# Mutating a helical minibinder against a DUF1488 protein

The surface this binder covers has a small nonpolar centre and a largely acidic rim. A proline and a nearby isoleucine offer a place for hydrophobic side chains, a loop with another proline runs alongside, and aspartates and glutamates lie around the edges. The target is a DUF1488 domain-containing protein from Alcaligenaceae, and its partner is an 80-residue minibinder that faces it mainly with helices 2 and 3.

Target sequence: MGTFASATNAQVKDDDIIFSLTIKGEPRKFEISGDALRECFGAEDGTGSALLKAFERGSERIRAAAEEALNAPTDGITPLGTGDFEE

Starting binder: SPKLTPEEKAEVQRLLEEYEEELQQFIKDNPDEITEKVLWKFLMGFIALKAANASENAKKALKNLAQLASRRAYKEFRRQ

This is the structural model for those sequences.
């Protein structure tokens, strides 16, 4: 298991990865789509192994996108998709 | 995370309901074209046309909530 996946308690669910970042002692939950992991971070397919490898490969950009999304005034899980990583 | 005023919450809820209705119709009308990128563009177009006058905080909240709705609808579409 990669360092980023371990630190964020990442889990594969339904072709996505669910993960957490802790801000001020409060965990915030995110999901990153399998499509983003394939298109933006090089996942070879939808298997958990391929998704987690891409998640680890993309860790800096995923953390940055997640931290930027923390400015959204909503509760619950925050989605990250291909649009959040598009140039 | 900034909090929404009661007026902003009501506006976001109204827009989210409208988005969900338009999203379902869009998927029904364009079944051969549905990808995550197409739904992202659909969402961005909705915000630009229907939420142009909303506050920045309301737009951010709407984007987040509507994106979750799009992903749920996309997963349901793929299962069929």
């Amino acid at each position: 298991m990669g360092t980023f996946a371990s630190a964020t308690n990442a889990q594969v669910k339904d072709d996505d990865i669910i993960f957490s970042l802790t801000i001020k002692g409060e965990p915030r939950k995110f999901e990153i789509s399998g499509d983003a992991l394939r298109e933006c971070f090089g996942a070879e397919d939808g298997t958990g192994s391929a998704l987690l490898k891409a998640f680890e490969r993309g860790s800096e950009r995923i953390r940055a996108a997640a931290e930027e999304a923390l400015n959204a005034p909503t509760d619950g899980i925050t989605p990250l998709g291909t649009g959040d990583f598009e140039e | 995370s900034p909090k929404l005023t009661p007026e902003e919450k009501a506006e976001v809820q109204r827009l989210l309901e409208e988005y969900e209705e338009e999203l379902q119709q869009f998927i029904k009308d364009n079944p051969d074209e549905i990808t995550e990128k197409v739904l992202w563009k659909f969402l961005m177009g909705f915000i630009a046309l229907k939420a142009a006058n909303a506050s920045e905080n309301a737009k951010k909240a709407l984007k987040n909530l509507a994106q979750l709705a799009s992903r749920r609808a996309y997963k349901e579409f793929r299962r069929q």

All the structures and binding outcomes here come from computation, and none has been measured. Each mutant is built on, and compared with, the best design so far, called the baseline. Mutations are always in the binder, and target residues are identified as such.

## Arg71Met

Arg71, on helix 3, forms salt bridges with target Asp16 and Glu31 and rests against target Glu31 and Ser33. With methionine there, the modelled interaction gets much stronger, and this mutant becomes the baseline.

Met71 gives up the salt bridges, keeps the packing and also reaches target Pro79. Elsewhere, binder Arg72 pairs with target Glu31, binder Asn64 meets target Pro79, and binder Tyr74 hydrogen-bonds to target Asp35. A flexible nonpolar chain probably suits the spot beside the proline better than a charge that is costly to strip of water.

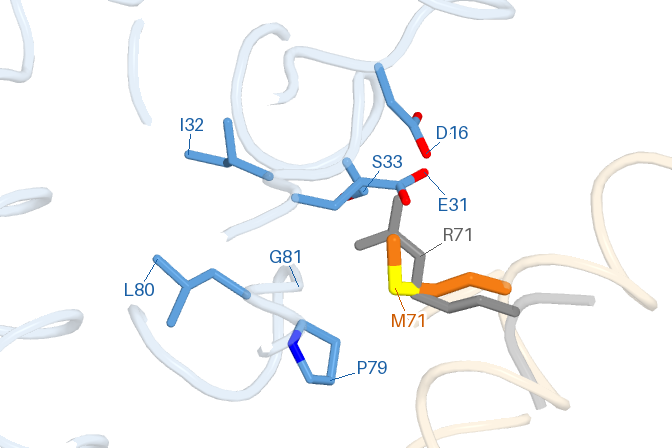
Arg71Met near target Asp16, Glu31, Ser33 and Pro79, with the old side chain gray, the new one orange and target residues blue. Each close-up shows one of several predicted models, with close polar atoms joined by dashes; the description keeps to bonds found in a majority of the models.

## Ala61Leu

Ala61 on helix 3 touches Pro73 in the target's loop. Enlarging it to leucine leaves the modelled interaction about the same, so alanine stays. Leu61 meets the same proline and nothing else, suggesting that the added bulk finds little more to cover.

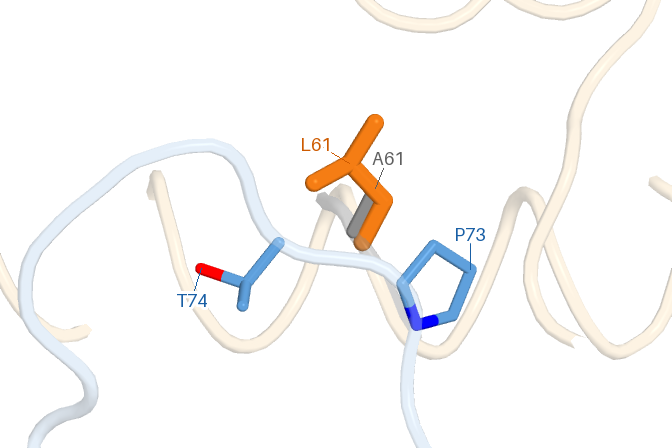
Ala61Leu beside target Pro73 and Thr74.

## Leu65Lys

Leu65, one turn further along, has no steady target contact in this baseline. Lysine makes no real difference to the modelled interaction and is not adopted. It does form a salt bridge with target Asp75, but an exposed ion pair may gain little over leaving both charges in water.

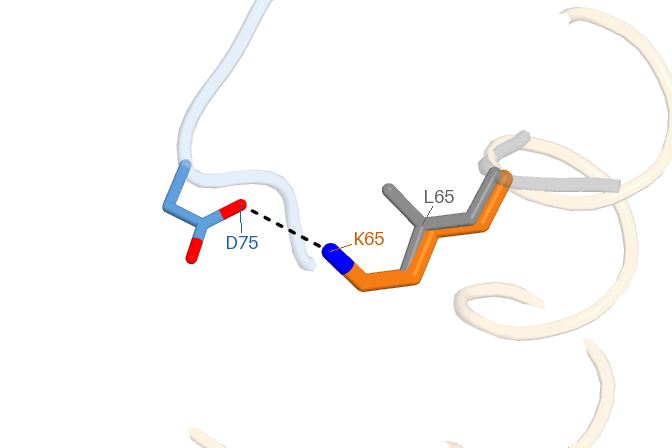
Leu65Lys with target Asp75.

## Leu4Ile/Met71Val

Leu4, in the binder's N-terminal loop, touches target Pro73, while Met71 lies against target Glu31, Ser33 and Pro79. The modelled interaction gets much weaker, and both mutations are dropped. The mutant cannot be placed reliably on the target. Valine may be too short for methionine's site, and it favors helices less, though its effect is not separated from that of Leu4Ile.

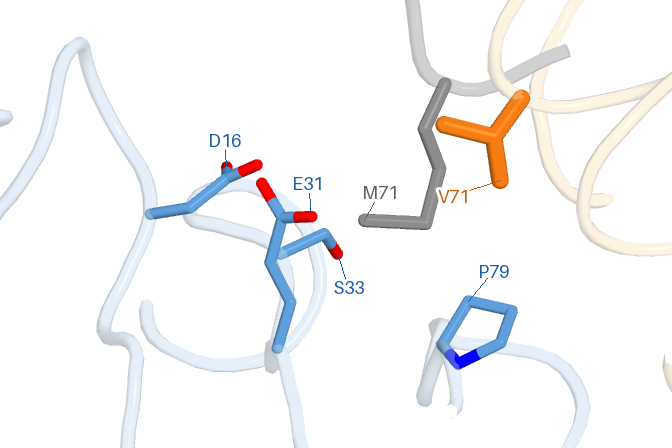
Met71Val among target Asp16, Glu31, Ser33 and Pro79.

## Glu36Asp

Glu36 on helix 2 hydrogen-bonds to target Ser33 and sits against target Asp35 despite their shared charge. Shortening it weakens the modelled interaction, so glutamate remains.

Asp36 keeps those contacts and adds hydrogen bonds with target Thr82 and Asp35, so the contacts do not explain the loss. Possibly the shorter chain has less freedom to ease the repulsion.

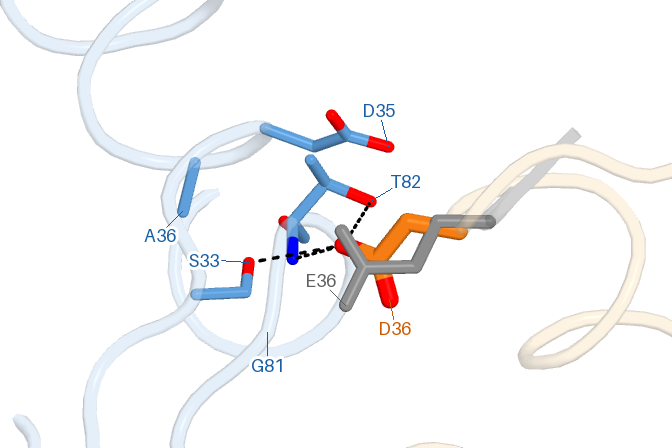
Glu36Asp near target Ser33, Asp35 and Thr82.

## Lys37Asn/Asn64Met/Gln67Tyr

Lys37 on helix 2 pairs with target Glu86. On helix 3, Asn64 and Gln67 both touch target Pro79, and Gln67 hydrogen-bonds to target Asp84. Replacing all three makes the modelled interaction far weaker, and the baseline stands.

No dependable binding geometry emerges. Lost polar contacts or crowding around the proline could be responsible, but no single mutation can be blamed.

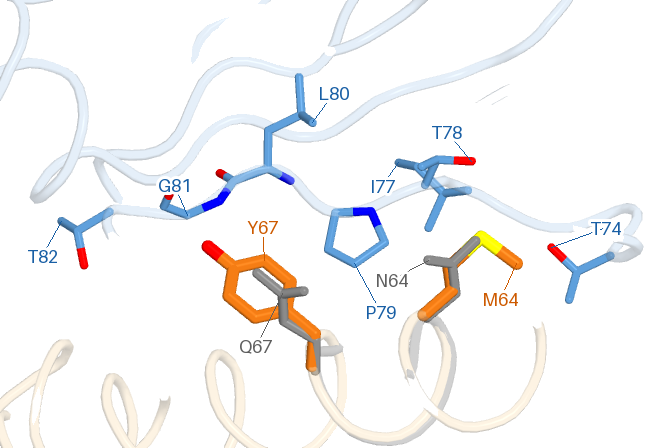
Gln67Tyr and Asn64Met laid onto the baseline's pose, near target Ile77, Thr78 and Pro79.

## Lys37Arg/Leu68Phe/Met71Arg

Lys37 bridges to target Glu86, Leu68 on helix 3 covers target Ile77 and Pro79, and Met71 spans target Glu31, Ser33 and Pro79. The result is a much weaker modelled interaction, and nothing is kept.

The placement is too uncertain to read contacts from. Arginine at 71 has already compared poorly with methionine, making it a likely contributor, and the other mutations may add to the cost.

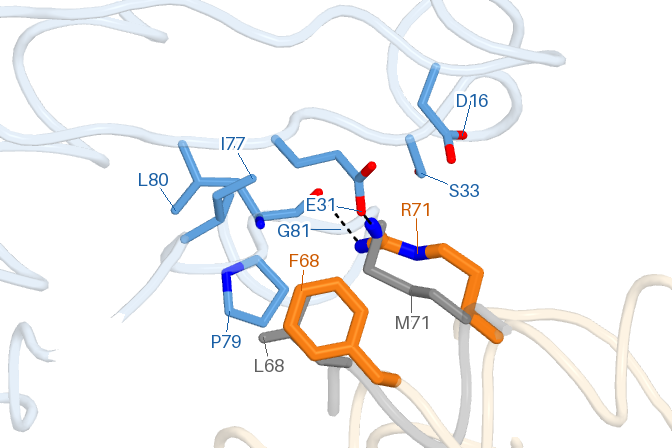
Met71Arg and Leu68Phe with target Glu31, Ser33, Ile77 and Pro79.

## Trp40Ser/Gln67Met

Trp40 on helix 2 lies over target Gly83, and Gln67 contacts target Pro79 and Asp84. Here the modelled interaction gets weaker, and the pair is set aside.

Ser40 makes no lasting contact. Met67 touches target Pro79 and Leu80 but loses the hydrogen bond, and the salt bridges from binder Lys37 to target Glu86 and binder Lys63 to target Asp84 disappear. Together, the mutations seem to loosen this edge of the interface.

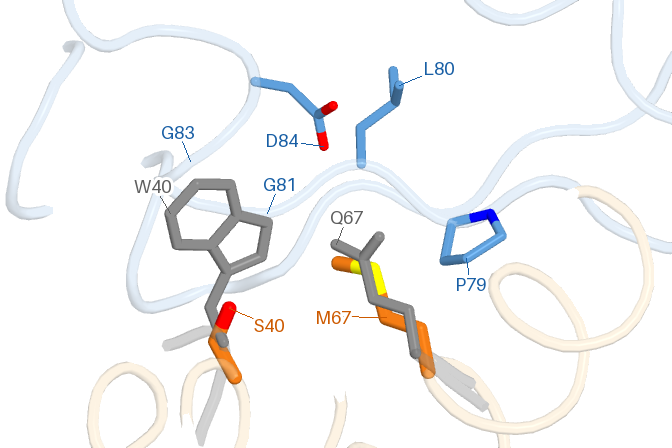
Gln67Met and Trp40Ser near target Pro79, Leu80, Gly83 and Asp84.

## Glu36Leu/Lys60Phe/Met71Asn

Glu36 hydrogen-bonds to target Ser33, Lys60 on helix 3 leans on target Ala72, and Met71 occupies its site beside target Pro79. The modelled interaction weakens sharply, leaving the baseline in place.

There is no trustworthy pose to inspect. Leucine cannot make glutamate's hydrogen bond, and asparagine is short and polar beside methionine. Either could matter, as could the new ring at 60.

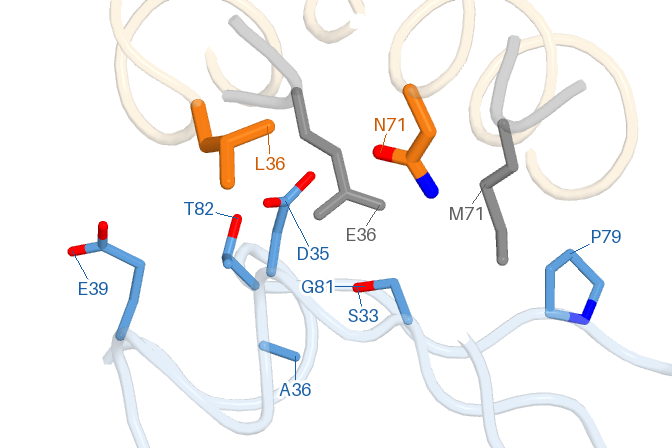
Glu36Leu and Met71Asn with target Ser33, Asp35, Pro79 and Thr82.

## Lys60Ile/Asn64Tyr

Lys60 touches target Ala72, and Asn64, a helical turn away, touches target Pro79. This pair strengthens the modelled interaction and is carried forward as the new baseline.

Ile60 rests on target Asn71, while Tyr64 spreads across target Ala69, Ala72, Thr78 and Pro79. Peripheral contacts shift too: binder Lys37 pairs with target Glu39, and binder Leu4 leaves target Pro73. The ring's broad coverage is a plausible source of the gain, although the two mutations are not tested separately.

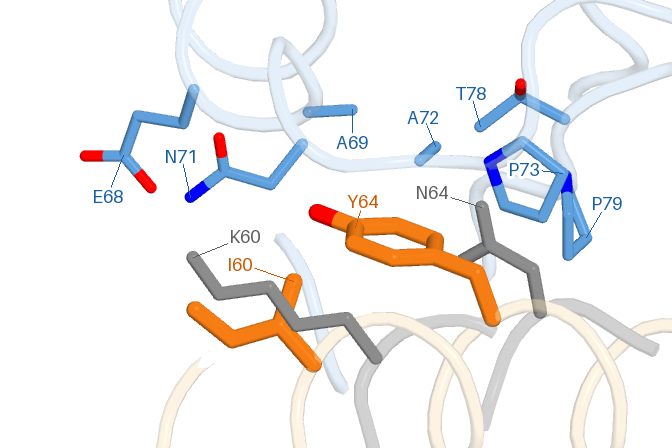
Asn64Tyr and Lys60Ile among target Ala69, Asn71, Ala72, Thr78 and Pro79.

## Tyr64Asn/Leu65Lys/Tyr74Leu

Tyr64 covers the patch just described, Leu65 now touches target Pro73, and Tyr74, late in helix 3, only grazes target Asp35. The modelled interaction is essentially unchanged, so the baseline holds.

Asn64 retains only target Pro79, Lys65 bridges to target Asp75, and Leu74 remains marginal. A loss at 64 may be offset by the other mutations, or all three effects may simply be small.

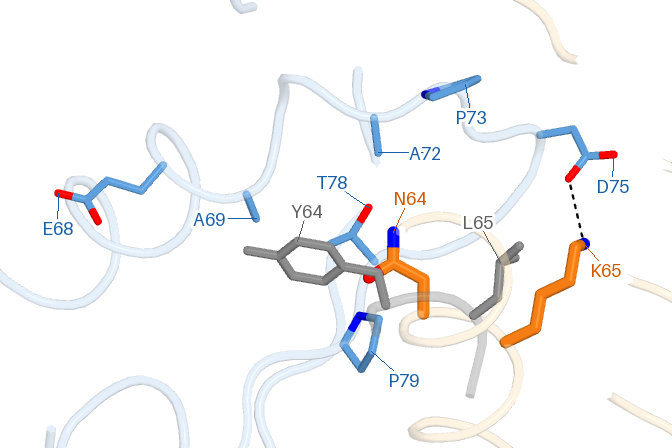
Tyr64Asn and Leu65Lys near target Ala69, Ala72, Pro73, Asp75 and Pro79.

## Leu68Ile/Arg78Glu

Leu68 sits on target Ile77 and Pro79, whereas Arg78, near the end of helix 3, has no consistent partner. With both replaced, the modelled interaction gets much weaker, and neither mutation is retained.

The binder has no well-defined placement. Isoleucine branches closer to the backbone and may fit leucine's site poorly, while glutamate brings negative charge toward an acidic surface.

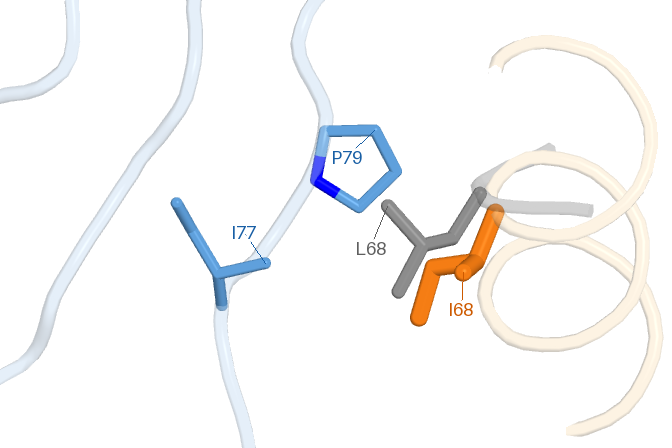
Leu68Ile beside target Ile77 and Pro79.

## Lys37Arg/Tyr64Val/Arg72Lys

Lys37 pairs with target Glu39, and Tyr64 covers the patch around target Ala72 and Pro79. Arg72 on helix 3 pairs with target Glu31, close to target Lys13. A far weaker modelled interaction rules this mutant out.

Its contacts cannot be assigned with confidence. Trading a broad ring for a small branched chain looks the most disruptive, but the two charge-preserving swaps also alter reach and hydrogen bonding.

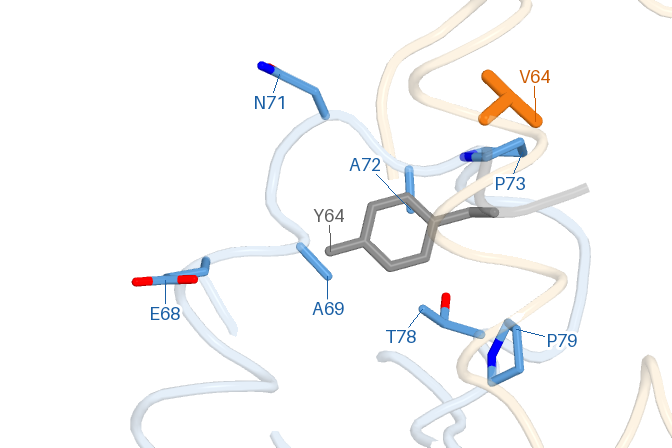
Tyr64Val laid onto the baseline's pose, with target Ala69, Ala72, Thr78 and Pro79.

## Asn57Gly/Tyr64Glu

Asn57 on helix 3 has no stable contact, while Tyr64 lies across target Ala69, Ala72, Thr78 and Pro79. The modelled interaction gets weaker, and the baseline is kept.

Gly57 just brushes target Pro73. Glu64 hydrogen-bonds to target Thr74 and Thr78 and touches target Ala72, Gly76, Ile77 and Pro79, but binder Lys37 and Lys63 lose their salt bridges. Partly burying a carboxylate may cost more than those hydrogen bonds repay, and glycine may destabilize the helix.

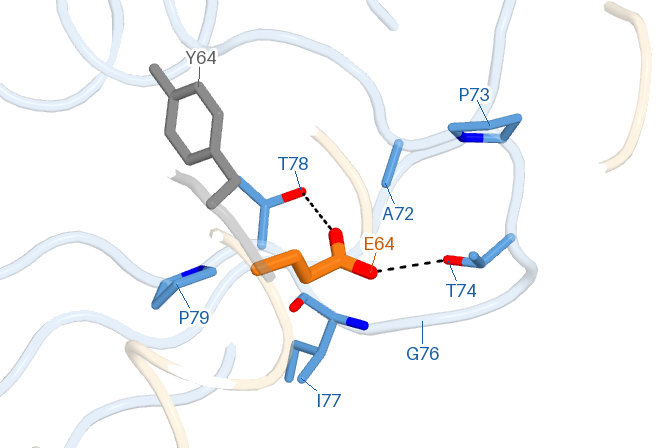
Tyr64Glu among target Ala72, Thr74, Ile77, Thr78 and Pro79.

## Tyr64Asn/Gln67Lys

Tyr64 and Gln67 share target Pro79, and Gln67 also hydrogen-bonds to target Asp84. Changing both greatly weakens the modelled interaction, so neither change stays.

Asn64 only skims the surface. Lys67 hydrogen-bonds to the backbone of target Pro79 and pairs with target Asp84, while binder Lys63 loses its own bridge to that aspartate. Since Tyr64Asn is tolerated in another combination, competition between the lysines may be compounding the lost packing.

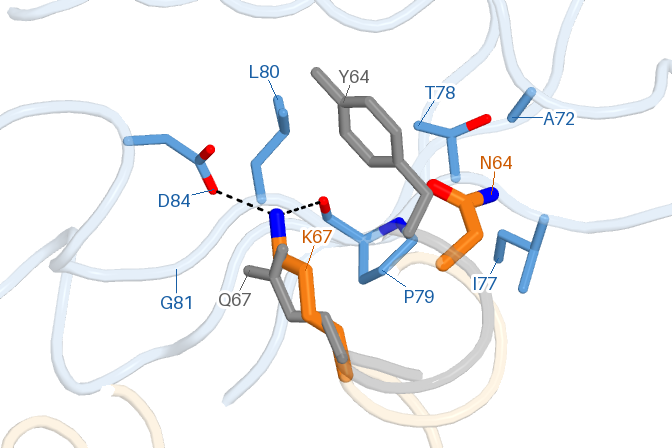
Tyr64Asn and Gln67Lys near target Ala72, Thr78, Pro79 and Asp84.

## Leu65Gln/Leu68Phe/Arg72Met

Leu65 touches target Pro73, Leu68 covers target Ile77 and Pro79, and Arg72 pairs with target Glu31. The modelled interaction comes out much weaker, and the mutant is discarded.

Gln65 hardly reaches its proline, Phe68 keeps leucine's partners, and Met72 loses steady contact. Binder Lys75 switches from target Asp15 to Glu31, and binder Arg79 loses its bridge to target Asp14. The missing charge and the bulkier ring could each disturb how helix 3 sits.

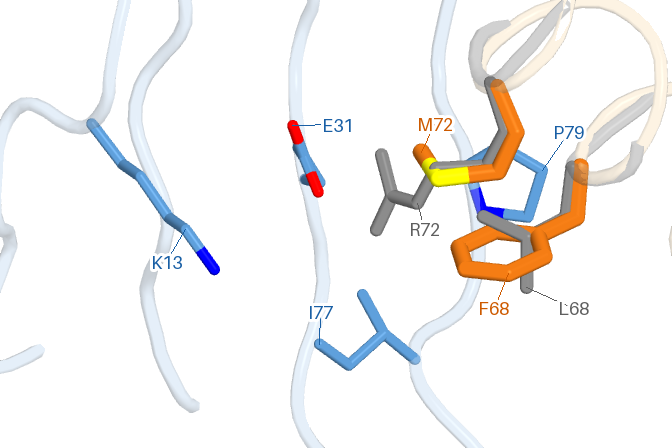
Leu68Phe and Arg72Met with target Lys13, Glu31, Ile77 and Pro79.

## Ile60Lys/Leu65Lys/Tyr74Leu

Ile60 rests on target Asn71, Leu65 touches target Pro73, and Tyr74 makes glancing contact with target Asp35. The modelled interaction gets stronger, and all three mutations enter the baseline.

The restored Lys60 reaches target Asn71 and Ala72, Lys65 pairs with target Asp75, and Leu74 stays peripheral. Binder Arg78 also gains a bridge to target Asp35. Extra positive charge plausibly suits the acidic rim, but Leu65Lys alone is neutral in an earlier baseline, so the credit belongs to the combination.

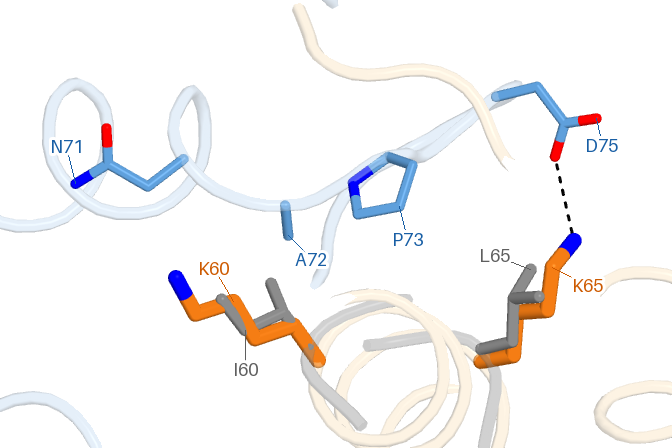
Ile60Lys and Leu65Lys beside target Asn71, Ala72, Pro73 and Asp75.

## Lys60Gly

Lys60 lies along target Asn71 and Ala72. Removing its side chain makes the modelled interaction much weaker, so lysine stays. No convincing bound arrangement is found. Because uncharged isoleucine is tolerated here, lost packing and glycine's poor helix propensity are likelier explanations than lost charge alone.

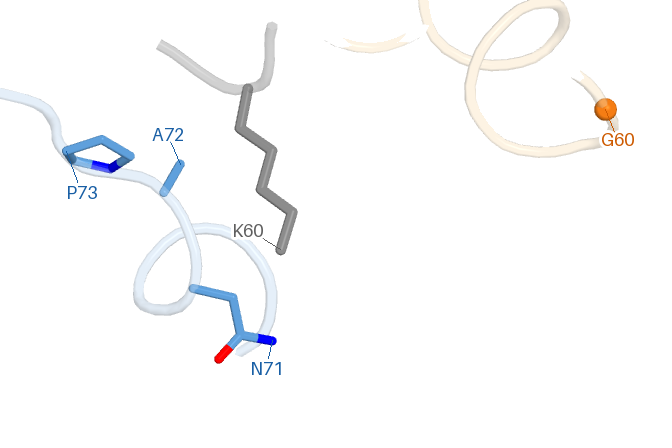
Lys60Gly laid onto the baseline's pose, near target Asn71, Ala72 and Pro73.

## Met71Phe

Met71 contacts target Glu31, Ser33 and Pro79. With phenylalanine, the modelled interaction holds about level, and methionine is retained. The ring keeps those partners and adds target Leu80 and Gly81. The site apparently accepts either large nonpolar side chain, with no clear reward for the extra coverage.

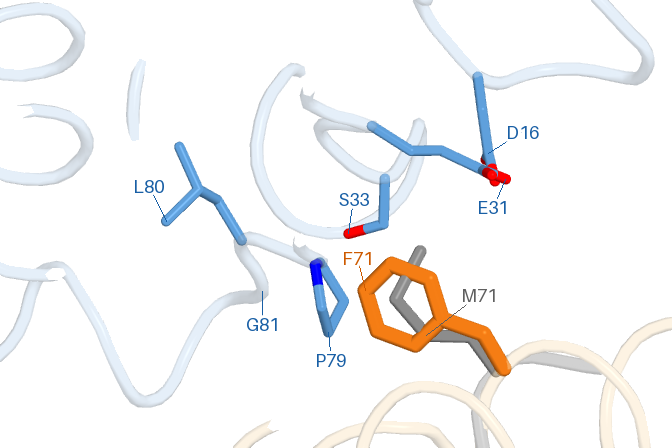
Met71Phe among target Glu31, Ser33, Pro79, Leu80 and Gly81.

## What this target wants from a binder

The best design of the series is Asn64Tyr/Leu65Lys/Arg71Met/Tyr74Leu relative to the start. Its modelled interaction is much stronger than the starting binder's, and its interface is predicted with confidence.

Final binder: SPKLTPEEKAEVQRLLEEYEEELQQFIKDNPDEITEKVLWKFLMGFIALKAANASENAKKALKYKAQLASMRALKEFRRQ

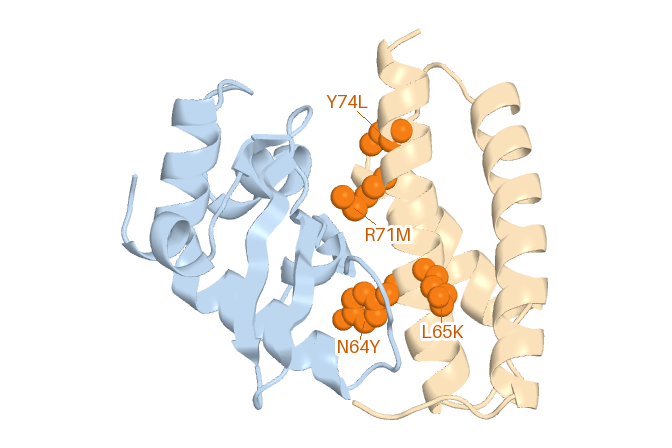
The final complex, with the target pale blue, the binder pale orange and side chains that differ from the start as orange spheres.

The predictions favor a nonpolar stripe on helix 3, with binder Tyr64, Leu68 and Met71 gathered around target Pro79. The clearest evidence is at 71, where methionine far outperforms arginine and phenylalanine does about as well as methionine. Position 60 needs a side chain to lay against the target, such as lysine or isoleucine. Support for tyrosine at 64 and leucine at 68 is less direct, since it comes from combined mutations.

Around that stripe, the predictions favor glutamate over aspartate at binder position 36. The best design also keeps Trp40 over target Gly83 and Gln67 hydrogen-bonded to target Asp84, while binder Lys63, Lys65, Arg72, Lys75, Arg78 and Arg79 pair with the acidic rim.

They argue against glycine at 60 and arginine at 71 and, more tentatively, against short side chains at 71, valine or glutamate at 64, and replacing Gln67 or Leu68. Added contacts alone are a poor guide, since several mutants gain them with no improvement in predicted binding.